# Side-chain swaps in an antibody against a Shewanella nuclease

The target is a nuclease from Shewanella: MSDAVWYLYMIRCRQGQLYTGITTDIARRFKEHQTGGAKAAKYLKGKGPLKLCYQEQVGNHSAALKREIVVKKLNKNAKLALIQSDAS

The starting antibody Fv is: VH: EVQLVQSGAEVKKPGSSVKVSCKASGYTFTGYAISWVRQAPGQGLEWMGEIDPGTNEAYYAQKFQGRVTITADESTSTAYMELSSLRSEDTAVYYCARLLFRNPYVIDYWGQGTLVTVSS VL: NFMLTQPHSVSESPGKTVTISCTRSSGNIGHMSVQWYQQRPGSAPTTVIVRDDSRPSGVPDRFSGSIDSSSNSASLTISGLKTEDEADYYCQSIDLPLRSIVFGGGTKLTVL

Computed backbone of the complex, before any changes:
């Protein structure tokens, strides 16, 4: 049984704020945030509509935690550049 | 430059299978998913499925589950789509397309298309 | 599971502006990006809008995209219409739980 694959994702809020998280299941985690219940991040509550705007496959949990730290330290312009870096 | 070059047109009899190839070049093959999309004459675009060649995981539209198999060969940078139990309704142009993974499910490059004609 | 509904056809004169709509049947269209593809007769599609409102390199700035949350729809707007814009146009989004790409039914644009 192989270890679960972890992803990093970003969510854009209605006013343009960017939230970074990690998960093994992006569809489930995004649904939890959209629902706004106990499993939703406090930062995201009341900031809908939410848009899933970035994802990347990272690897194991340790790698995902390290990647999350790196991406969370980026300022907003750098996060936006990351979102747009896959073209051309 | 990114290119997706597909195999040539095919004429098939009902009940047979077809396997269309899509050779990728100009980028790191395992970094991007390949989607397969078909278009019947005079009709719209219909998504069939995709493969992530880095993980070798494939995902299929429910309509084609059980009839379509999508594979990739990293050593040749080639993706394949095989459709079995062909019917006349499967006559279509079949496209491969590169999927931008990080911008969820944007297609940025399309193959030239492969006409598959199913007739008795 | 959802559908993206587009008008079957639209037409307008050269130099004018058209808007092609794309309405999502269930779920919020704003949760996932919307793409637009152009397909000229006999050709493979090409990508004209990504991420709701961004143009890939080489796409003229007279092409623009937008989202209207109140009508749960996306729109492709082409200003300064040219005869070479005559094509079929498809919107596209994602059913994230199914990891499925969903296309709209397509719109034939005629430039008269």
């Amino acid at each position: 049984m192989s270890d679960a694959v972890w992803y990093l994702y970003m969510i854009r809020c209605r006013q343009g704020q960017l939230y970074t998280g990690i998960t093994t299941d992006i569809a489930r985690r995004f649904k939890e945030h959209q629902t706004g219940g106990a499993k939703a991040a406090k930062y995201l509550k009341g900031k809908g509509p939410l848009k899933l705007c970035y994802q990347e496959q990272v690897g194991n949990h340790s790698a995902a935690l390290k990647r999350e730290i790196v991406v969370k330290k980026l300022n907003k312009n750098a996060k936006l550049a990351l979102i747009q870096s896959d073209a051309s | 430059e990114v290119q997706l070059v597909q195999s040539g047109a095919e004429v098939k009899k009902p009940g047979s299978s077809v396997k269309v190839s899509c050779k990728a070049s100009g980028y790191t093959f395992t970094g991007y998913a390949i989607s397969w999309v078909r278009q019947a004459p005079g009709q719209g675009l219909e998504w069939m499925g995709e493969i992530d060649p880095g993980t070798n995981e494939a995902y299929y539209a429910q309509k084609f589950q059980g009839r379509v198999t999508i594979t990739a060969d990293e050593s040749t940078s080639t993706a394949y789509m095989e459709l079995s139990s062909l019917r006349s309704e499967d006559t279509a142009v079949y496209y491969c397309a590169r999927l931008l993974f990080r911008n969820p499910y944007v297609i940025d490059y399309w193959g030239q298309g492969t006409l598959v004609t199913v007739s008795s | 599971n959802f559908m993206l509904t587009q008008p079957h056809s639209v037409s307008e004169s050269p130099g004018k502006t058209v808007t092609i709509s794309c309405t999502r049947s269930s779920g919020n269209i704003g949760h996932m990006s919307v793409q637009w593809y152009q397909q000229r007769p006999g050709s493979a599609p090409t990508t004209v809008i990504v991420r709701d409102d961004s143009r890939p390199s080489g796409v003229p700035d007279r092409f623009s995209g937008s989202i209207d949350s109140s009508s749960n729809s996306a729109s492709l707007t082409i200003s300064g219409l040219k005869t070479e814009d005559e094509a079929d146009y498809y919107c596209q989004s994602i059913d994230l739980p199914l990891r499925s790409i969903v296309f709209g039914g397509g719109t034939k644009l005629t430039v008269l």

The site spans the target strand from Lys51 to Glu56, a helical face bearing Ala27, Phe30 and Gln34, the loop at Pro49, and the tail from Ile83 to Ser88. Antibody residues are marked VH or VL and numbered sequentially along each chain; unmarked residues belong to the target. All structures and outcomes here come from computation, not from measurement. Each variant is made from the best design so far and compared with it.

## VH Phe101Arg

How would VH Phe101Arg change the interaction with the target?

It is predicted to strengthen it. In CDR-H3, the phenylalanine grazes Gln55, whereas the arginine grazes Asp86. Neighbouring VH Arg102 gains a backbone hydrogen bond to Asp86 but nears the like-charged Arg67, and VL Arg51 loses its salt bridge to Asp86. Extra positive charge may suit the acidic tail. The swap is kept.

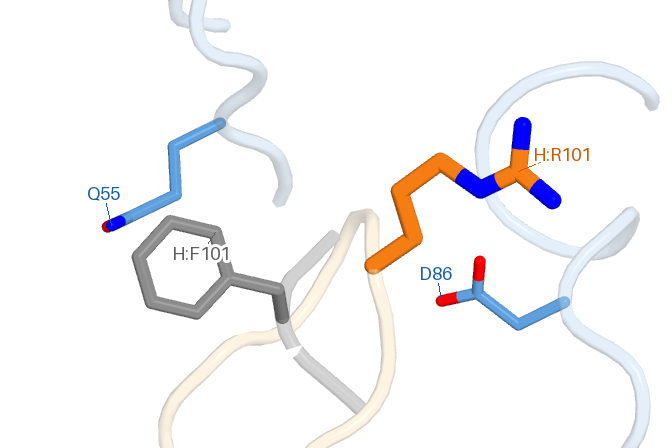
VH Phe101Arg is shown with the old side chain gray, the new one orange, and target Gln55 and Asp86 blue. Each close-up shows one of several predicted models, with close polar atoms joined by dashes; the text follows the consensus of the predictions, so the two can differ.

## VL Asp52Glu

How does the VL Asp52Glu variant bind compared with the best design so far?

It binds more weakly in the model. Either acid at this CDR-L2 position forms a salt bridge with Lys51, but VL Gly30 loses its backbone hydrogen bond to that lysine, and CDR-H3 loses contacts with Asp86. The longer side chain may shift the fit, which new packing of VL Met32 against Phe30 does not offset. Aspartate stays.

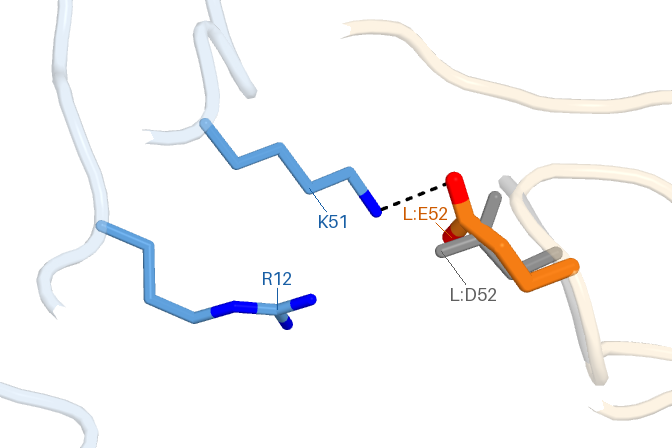
VL Asp52Glu is shown with target Arg12 and Lys51.

## VL Gly30Val

Does the VL Gly30Val variant enhance binding?

Yes, it enhances predicted binding. This CDR-L1 residue keeps its backbone hydrogen bond to Lys51 and now also rests against Pro49. Valine probably helps by covering a nonpolar ring that glycine has no side chain to reach. The swap is carried forward.

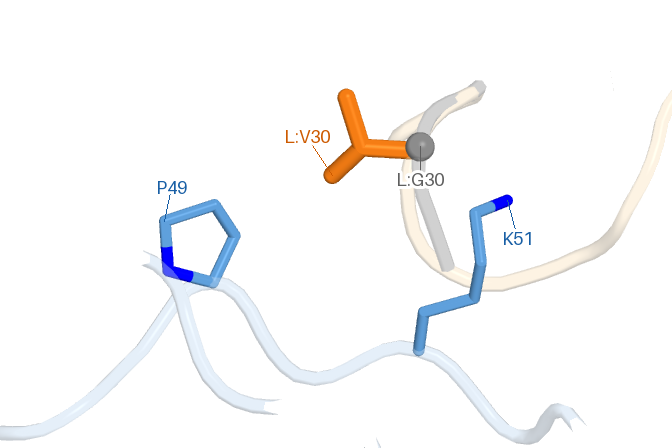
VL Gly30Val is shown with target Pro49 and Lys51.

## VH Asn103Arg

Could VH Asn103Arg cost the antibody some of its grip?

Yes, the modelled grip loosens greatly. The CDR-H3 asparagine hydrogen-bonds to the backbone of Ile83. Arginine bonds to the backbones of Leu82, Ile83 and Ser85 and lies against Tyr54, but VL Met32 loses its backbone bond to Lys51 and VL Leu96 leaves Phe30. Accommodating arginine may disturb the VL side of the interface. Asparagine stays.

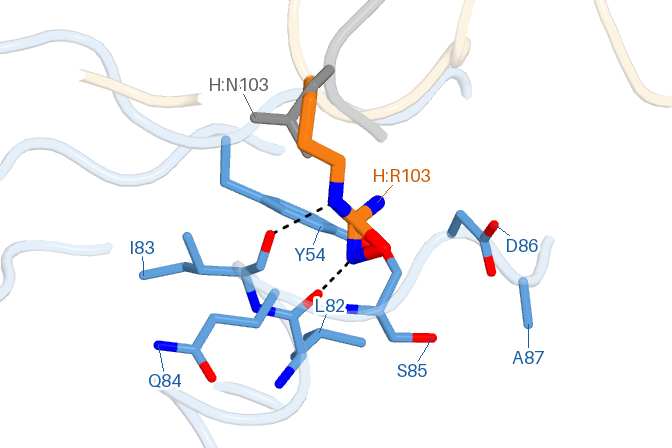
VH Asn103Arg is shown with target Tyr54 and Leu82 through Ala87.

## VH Arg102Asn and VH Asn103Arg

How does VH Arg102Asn with VH Asn103Arg rate as a modification?

Very harmful to predicted binding, most likely. VH Asn102 keeps the contacts with Tyr54 but lacks the arginine's hydrogen bonds to Gln55, Ser85 and Asp86. VH Arg103 only skims the strand and tail, giving up the bond to Ile83. The latter swap is already damaging alone, so the former cannot be blamed from this pair. Neither is kept.

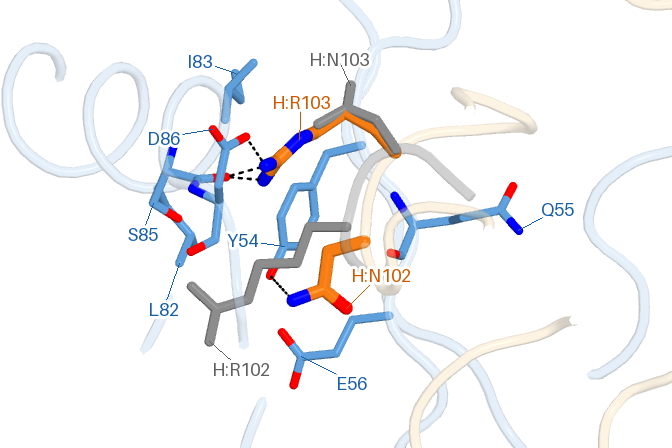
VH Arg102Asn and VH Asn103Arg are shown with target residues including Tyr54, Gln55, Ile83 and Asp86.

## VH Arg102Pro and VL Pro97Asn

Is a colleague right that the variant with VH Arg102Pro and VL Pro97Asn binds more poorly?

Yes, it is predicted to bind far more poorly. Beforehand, VH Arg102 pairs backbone to backbone with Gln55, and VL Pro97 in CDR-L3 just brushes Ala27. The variant cannot be placed reliably, so its contacts are unknown. Proline lacks an amide hydrogen and could disrupt the pairing, though either swap may contribute. Both are dropped.

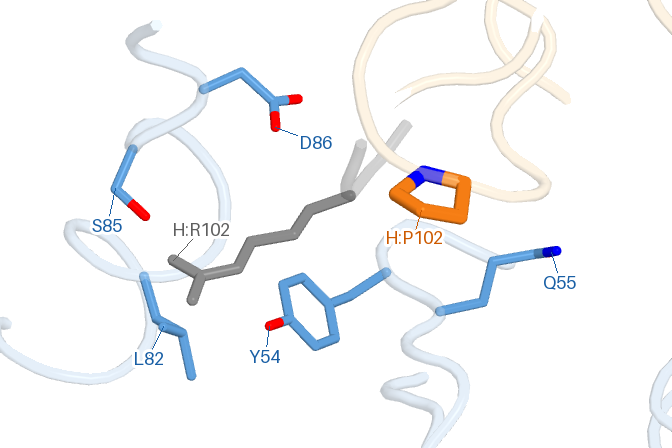
VH Arg102Pro is overlaid on the earlier design's pose, near target Tyr54, Gln55 and Asp86.

## VH Arg102Glu

How would VH Arg102Glu change the interaction?

It would be expected to weaken it severely. Arginine engages Tyr54, Gln55, Ser85 and Asp86, while the glutamate variant yields no trustworthy bound arrangement. Repulsion from Glu56 and Asp86 is a plausible cause, although no contacts are available to confirm it. Arginine stays.

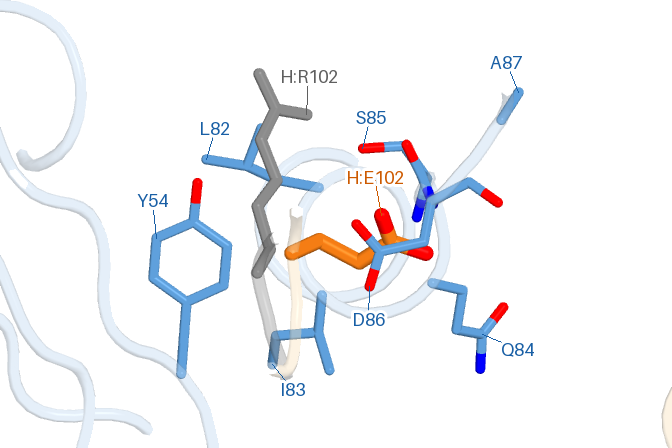
VH Arg102Glu is overlaid on the earlier design's pose, near target Tyr54 and Leu82 through Ala87.

## VL Met32Trp

How does the VL Met32Trp variant compare with the best design so far?

Its computed binding is much weaker. The CDR-L1 methionine nestles against Leu52. Tryptophan keeps the backbone bond to Lys51 but leans on Phe30 instead, and VL Leu96 also loses Leu52. The bulky ring seems to spoil the packing around that target leucine. Methionine stays.

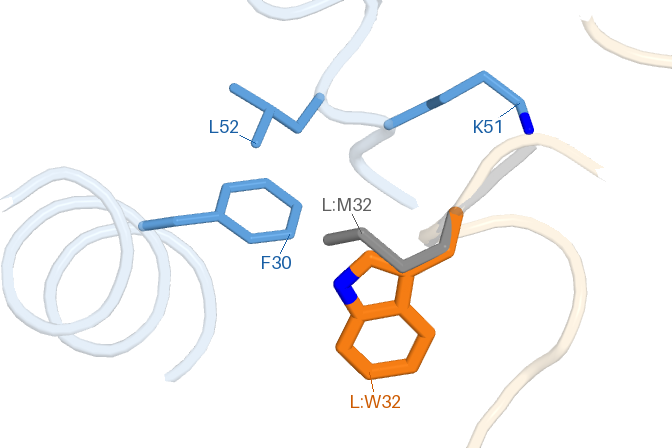
VL Met32Trp is shown with target Phe30, Lys51 and Leu52.

## VH Asn103Met and VL Met32Leu

Does combining VH Asn103Met with VL Met32Leu enhance binding?

No, predicted binding is about the same. VL Leu32 preserves both the packing against Leu52 and the backbone bond to Lys51. VH Met103 exchanges the hydrogen bond to Ile83 for glancing contacts with the strand and Asp86. Both swaps appear tolerable, though opposing effects could be cancelling. Neither is adopted.

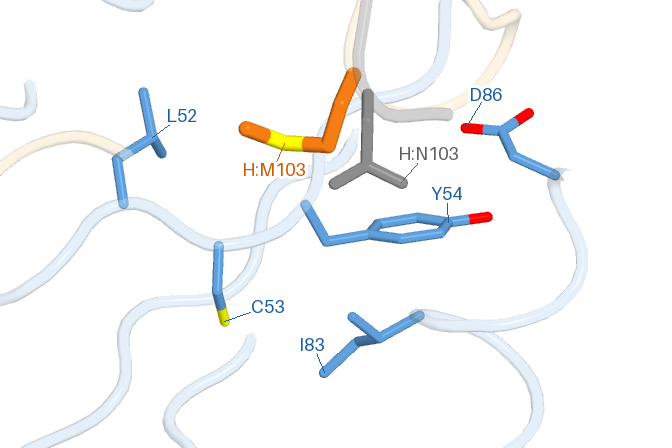
VH Asn103Met is shown with target Leu52, Cys53, Tyr54, Ile83 and Asp86.

## VH Tyr105Phe and VL Leu96Trp

Could VH Tyr105Phe with VL Leu96Trp cost the antibody some grip?

Yes, the predicted grip slackens sharply. Either ring at VH position 105 hardly reaches Gln55. In CDR-L3, tryptophan keeps the leucine's contacts with Ala27 and Leu52 but trades Phe30 for Ile26. That rearrangement makes the tryptophan the likelier cause, without isolating it. Both swaps are set aside.

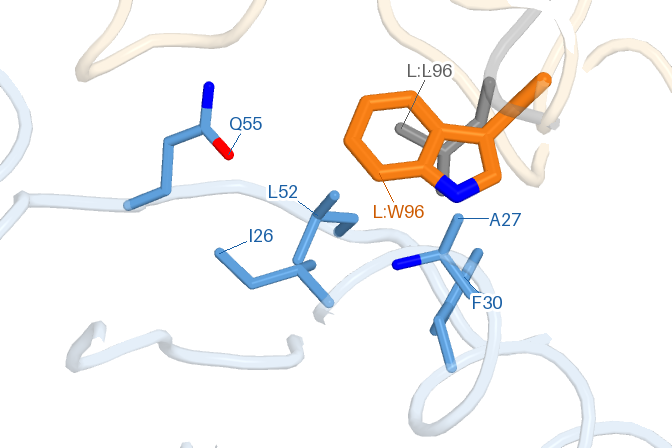
VL Leu96Trp is shown with target Ile26, Ala27, Phe30, Leu52 and Gln55.

## VL Met32Asn

How does VL Met32Asn rate as a modification?

Strongly harmful to binding, the prediction says. The backbone bond to Lys51 survives, but the short, polar asparagine no longer packs against Leu52. Together with the tryptophan and leucine variants, this suggests that the position needs a medium-sized hydrophobic side chain that meets Leu52. Methionine remains.

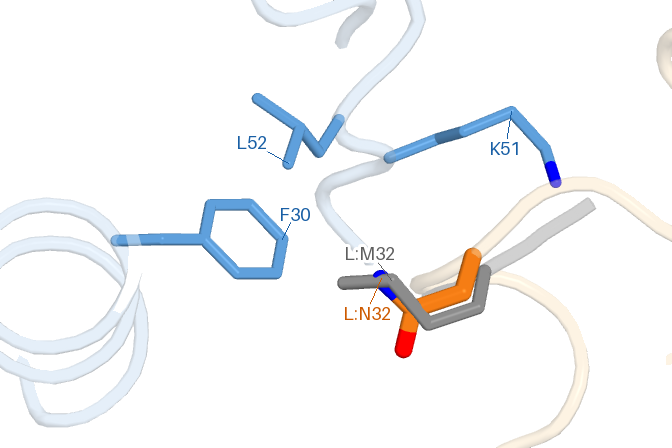
VL Met32Asn is shown with target Phe30, Lys51 and Leu52.

## VL His31Met and VL Met32Asp

Is it true, as a colleague thinks, that VL His31Met with VL Met32Asp gives poorer binding?

Yes, expected binding is far poorer. The histidine lies against Phe30, Gln34 and Pro49 and hydrogen-bonds to Gln34 and the backbones of Leu50 and Leu52. No dependable pose emerges for the variant. Putting a charge where methionine covers Leu52 is probably costly, but the effects of the two swaps cannot be separated. Neither is kept.

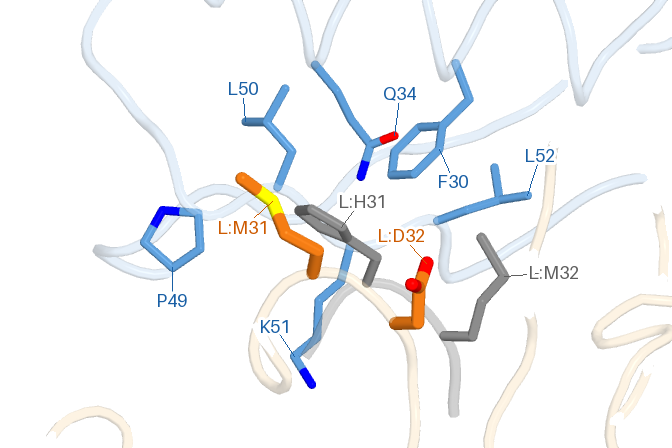
VL His31Met and VL Met32Asp are shown with target Phe30, Gln34 and Pro49 through Leu52.

## VH Tyr32Leu

How would VH Tyr32Leu change the interaction?

It would weaken it, according to the model. This CDR-H1 tyrosine hydrogen-bonds to the backbones of Ala87 and Ser88. Leucine has no polar group on its side chain and simply rests against Ala87, which apparently does not repay the lost bonds. The swap is not kept.

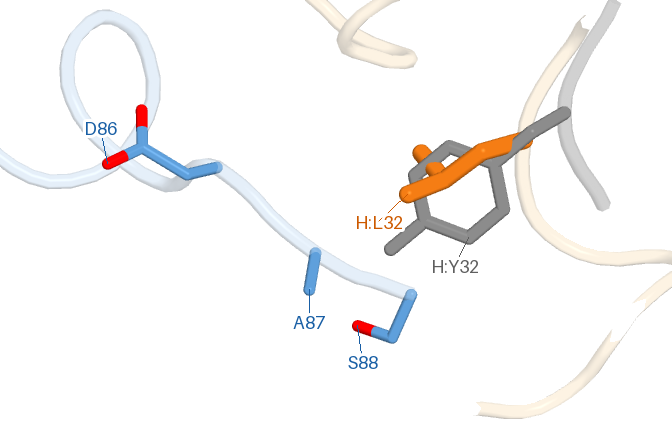
VH Tyr32Leu is shown with target Asp86, Ala87 and Ser88.

## VH Tyr32Pro and VL His31Ser

How does the variant with VH Tyr32Pro and VL His31Ser bind compared with the best design so far?

It is predicted to bind more tightly. Proline replaces the tyrosine's hydrogen bonds with packing against Ser88. Serine makes fewer contacts than histidine but retains the packing against Phe30, the hydrogen bond to Gln34 and the backbone pairing with Leu52.

Elsewhere, VH Pro104 gains contact with Cys53, and VH Arg102 meets Glu56 and moves clear of Arg67. Hydrogen bonds from VH Arg102 to Tyr54 and from VL Val30 to Lys51 disappear. The smaller residues may let CDR-H3 settle along the strand, but neither swap can claim the gain alone. Both are carried forward.

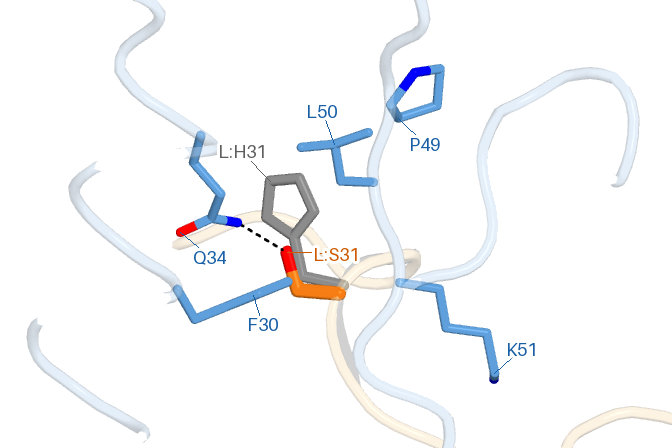
VL His31Ser is shown with target Phe30, Gln34, Pro49, Leu50 and Lys51.

## VH Arg102Asn

Does VH Arg102Asn on its own enhance binding?

No, computed binding is essentially unaltered. Like arginine, asparagine lies against Tyr54 and Glu56 and pairs with the backbone of Gln55, against which it also packs. In this design, the backbone pairing seems to matter more than a positive charge. Arginine is retained.

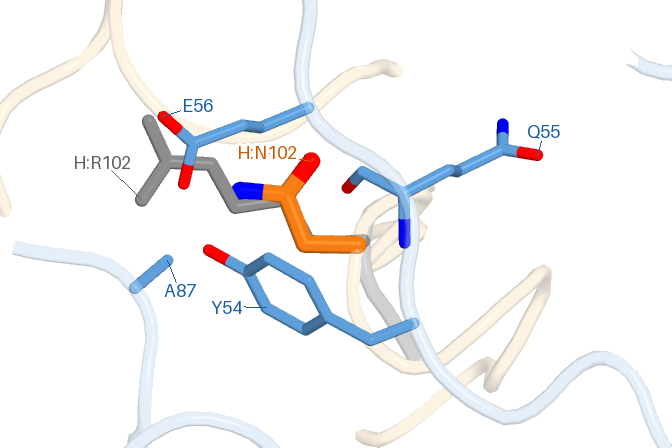
VH Arg102Asn is shown with target Tyr54, Gln55, Glu56 and Ala87.

## VL Ser31Arg

Could VL Ser31Arg cost the antibody some of its grip?

Yes, the modelled grip loosens a great deal. Arginine keeps the serine's contacts and adds packing against Gln34, while VH Arg102 loses touch with Glu56. These modest changes do not explain so large a drop. Serine stays.

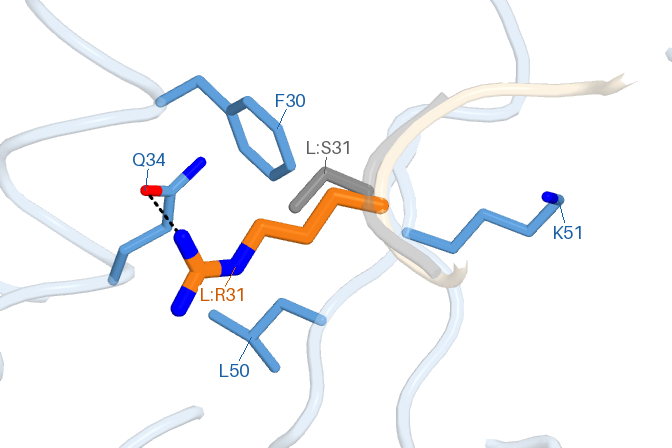
VL Ser31Arg is shown with target Phe30, Gln34, Leu50 and Lys51.

## The resulting design

The best design overall carries VH Tyr32Pro, VH Phe101Arg, VL Gly30Val and VL His31Ser. It is predicted to bind far better than the start, with a confidently modelled interface.

Its sequence is: VH: EVQLVQSGAEVKKPGSSVKVSCKASGYTFTGPAISWVRQAPGQGLEWMGEIDPGTNEAYYAQKFQGRVTITADESTSTAYMELSSLRSEDTAVYYCARLLRRNPYVIDYWGQGTLVTVSS VL: NFMLTQPHSVSESPGKTVTISCTRSSGNIVSMSVQWYQQRPGSAPTTVIVRDDSRPSGVPDRFSGSIDSSSNSASLTISGLKTEDEADYYCQSIDLPLRSIVFGGGTKLTVL

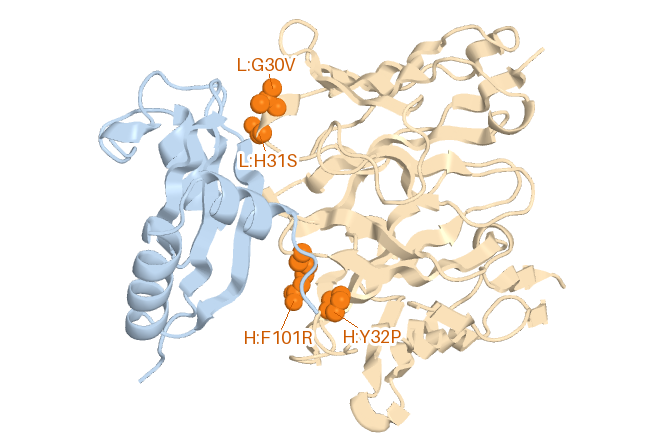
The final complex shows the target in pale blue and the antibody in pale orange, with side chains that differ from the start as orange spheres.

## What this target wants from a binder

The predictions favor backbone pairing at both ends of the target strand: VL position 31 with Leu52, and VH position 102 with Gln55. Around the first pairing, they favor moderately sized hydrophobic side chains, with VL Val30 on Pro49, VL Met32 (or perhaps leucine) on Leu52, and VL Leu96 across Ala27, Phe30 and Leu52. At VL position 52, aspartate is preferred to glutamate as the partner for Lys51.

Toward the tail, they favor arginine over phenylalanine at VH position 101, arginine or asparagine at VH 102, and asparagine (or perhaps methionine) at VH 103. VH Leu100 and VH Pro104 supply the surrounding packing. VH Pro32 and VL Ser31 are supported as a pair.

The predictions argue against tryptophan or asparagine at VL 32, arginine at VL 31 or VH 103, glutamate at VH 102, and leucine at VH 32. Proline at VH 102, aspartate at VL 32 and tryptophan at VL 96 are suspect, though seen only in combinations. A larger side chain can add local contacts and still lower predicted binding, so each swap is best judged across the whole interface.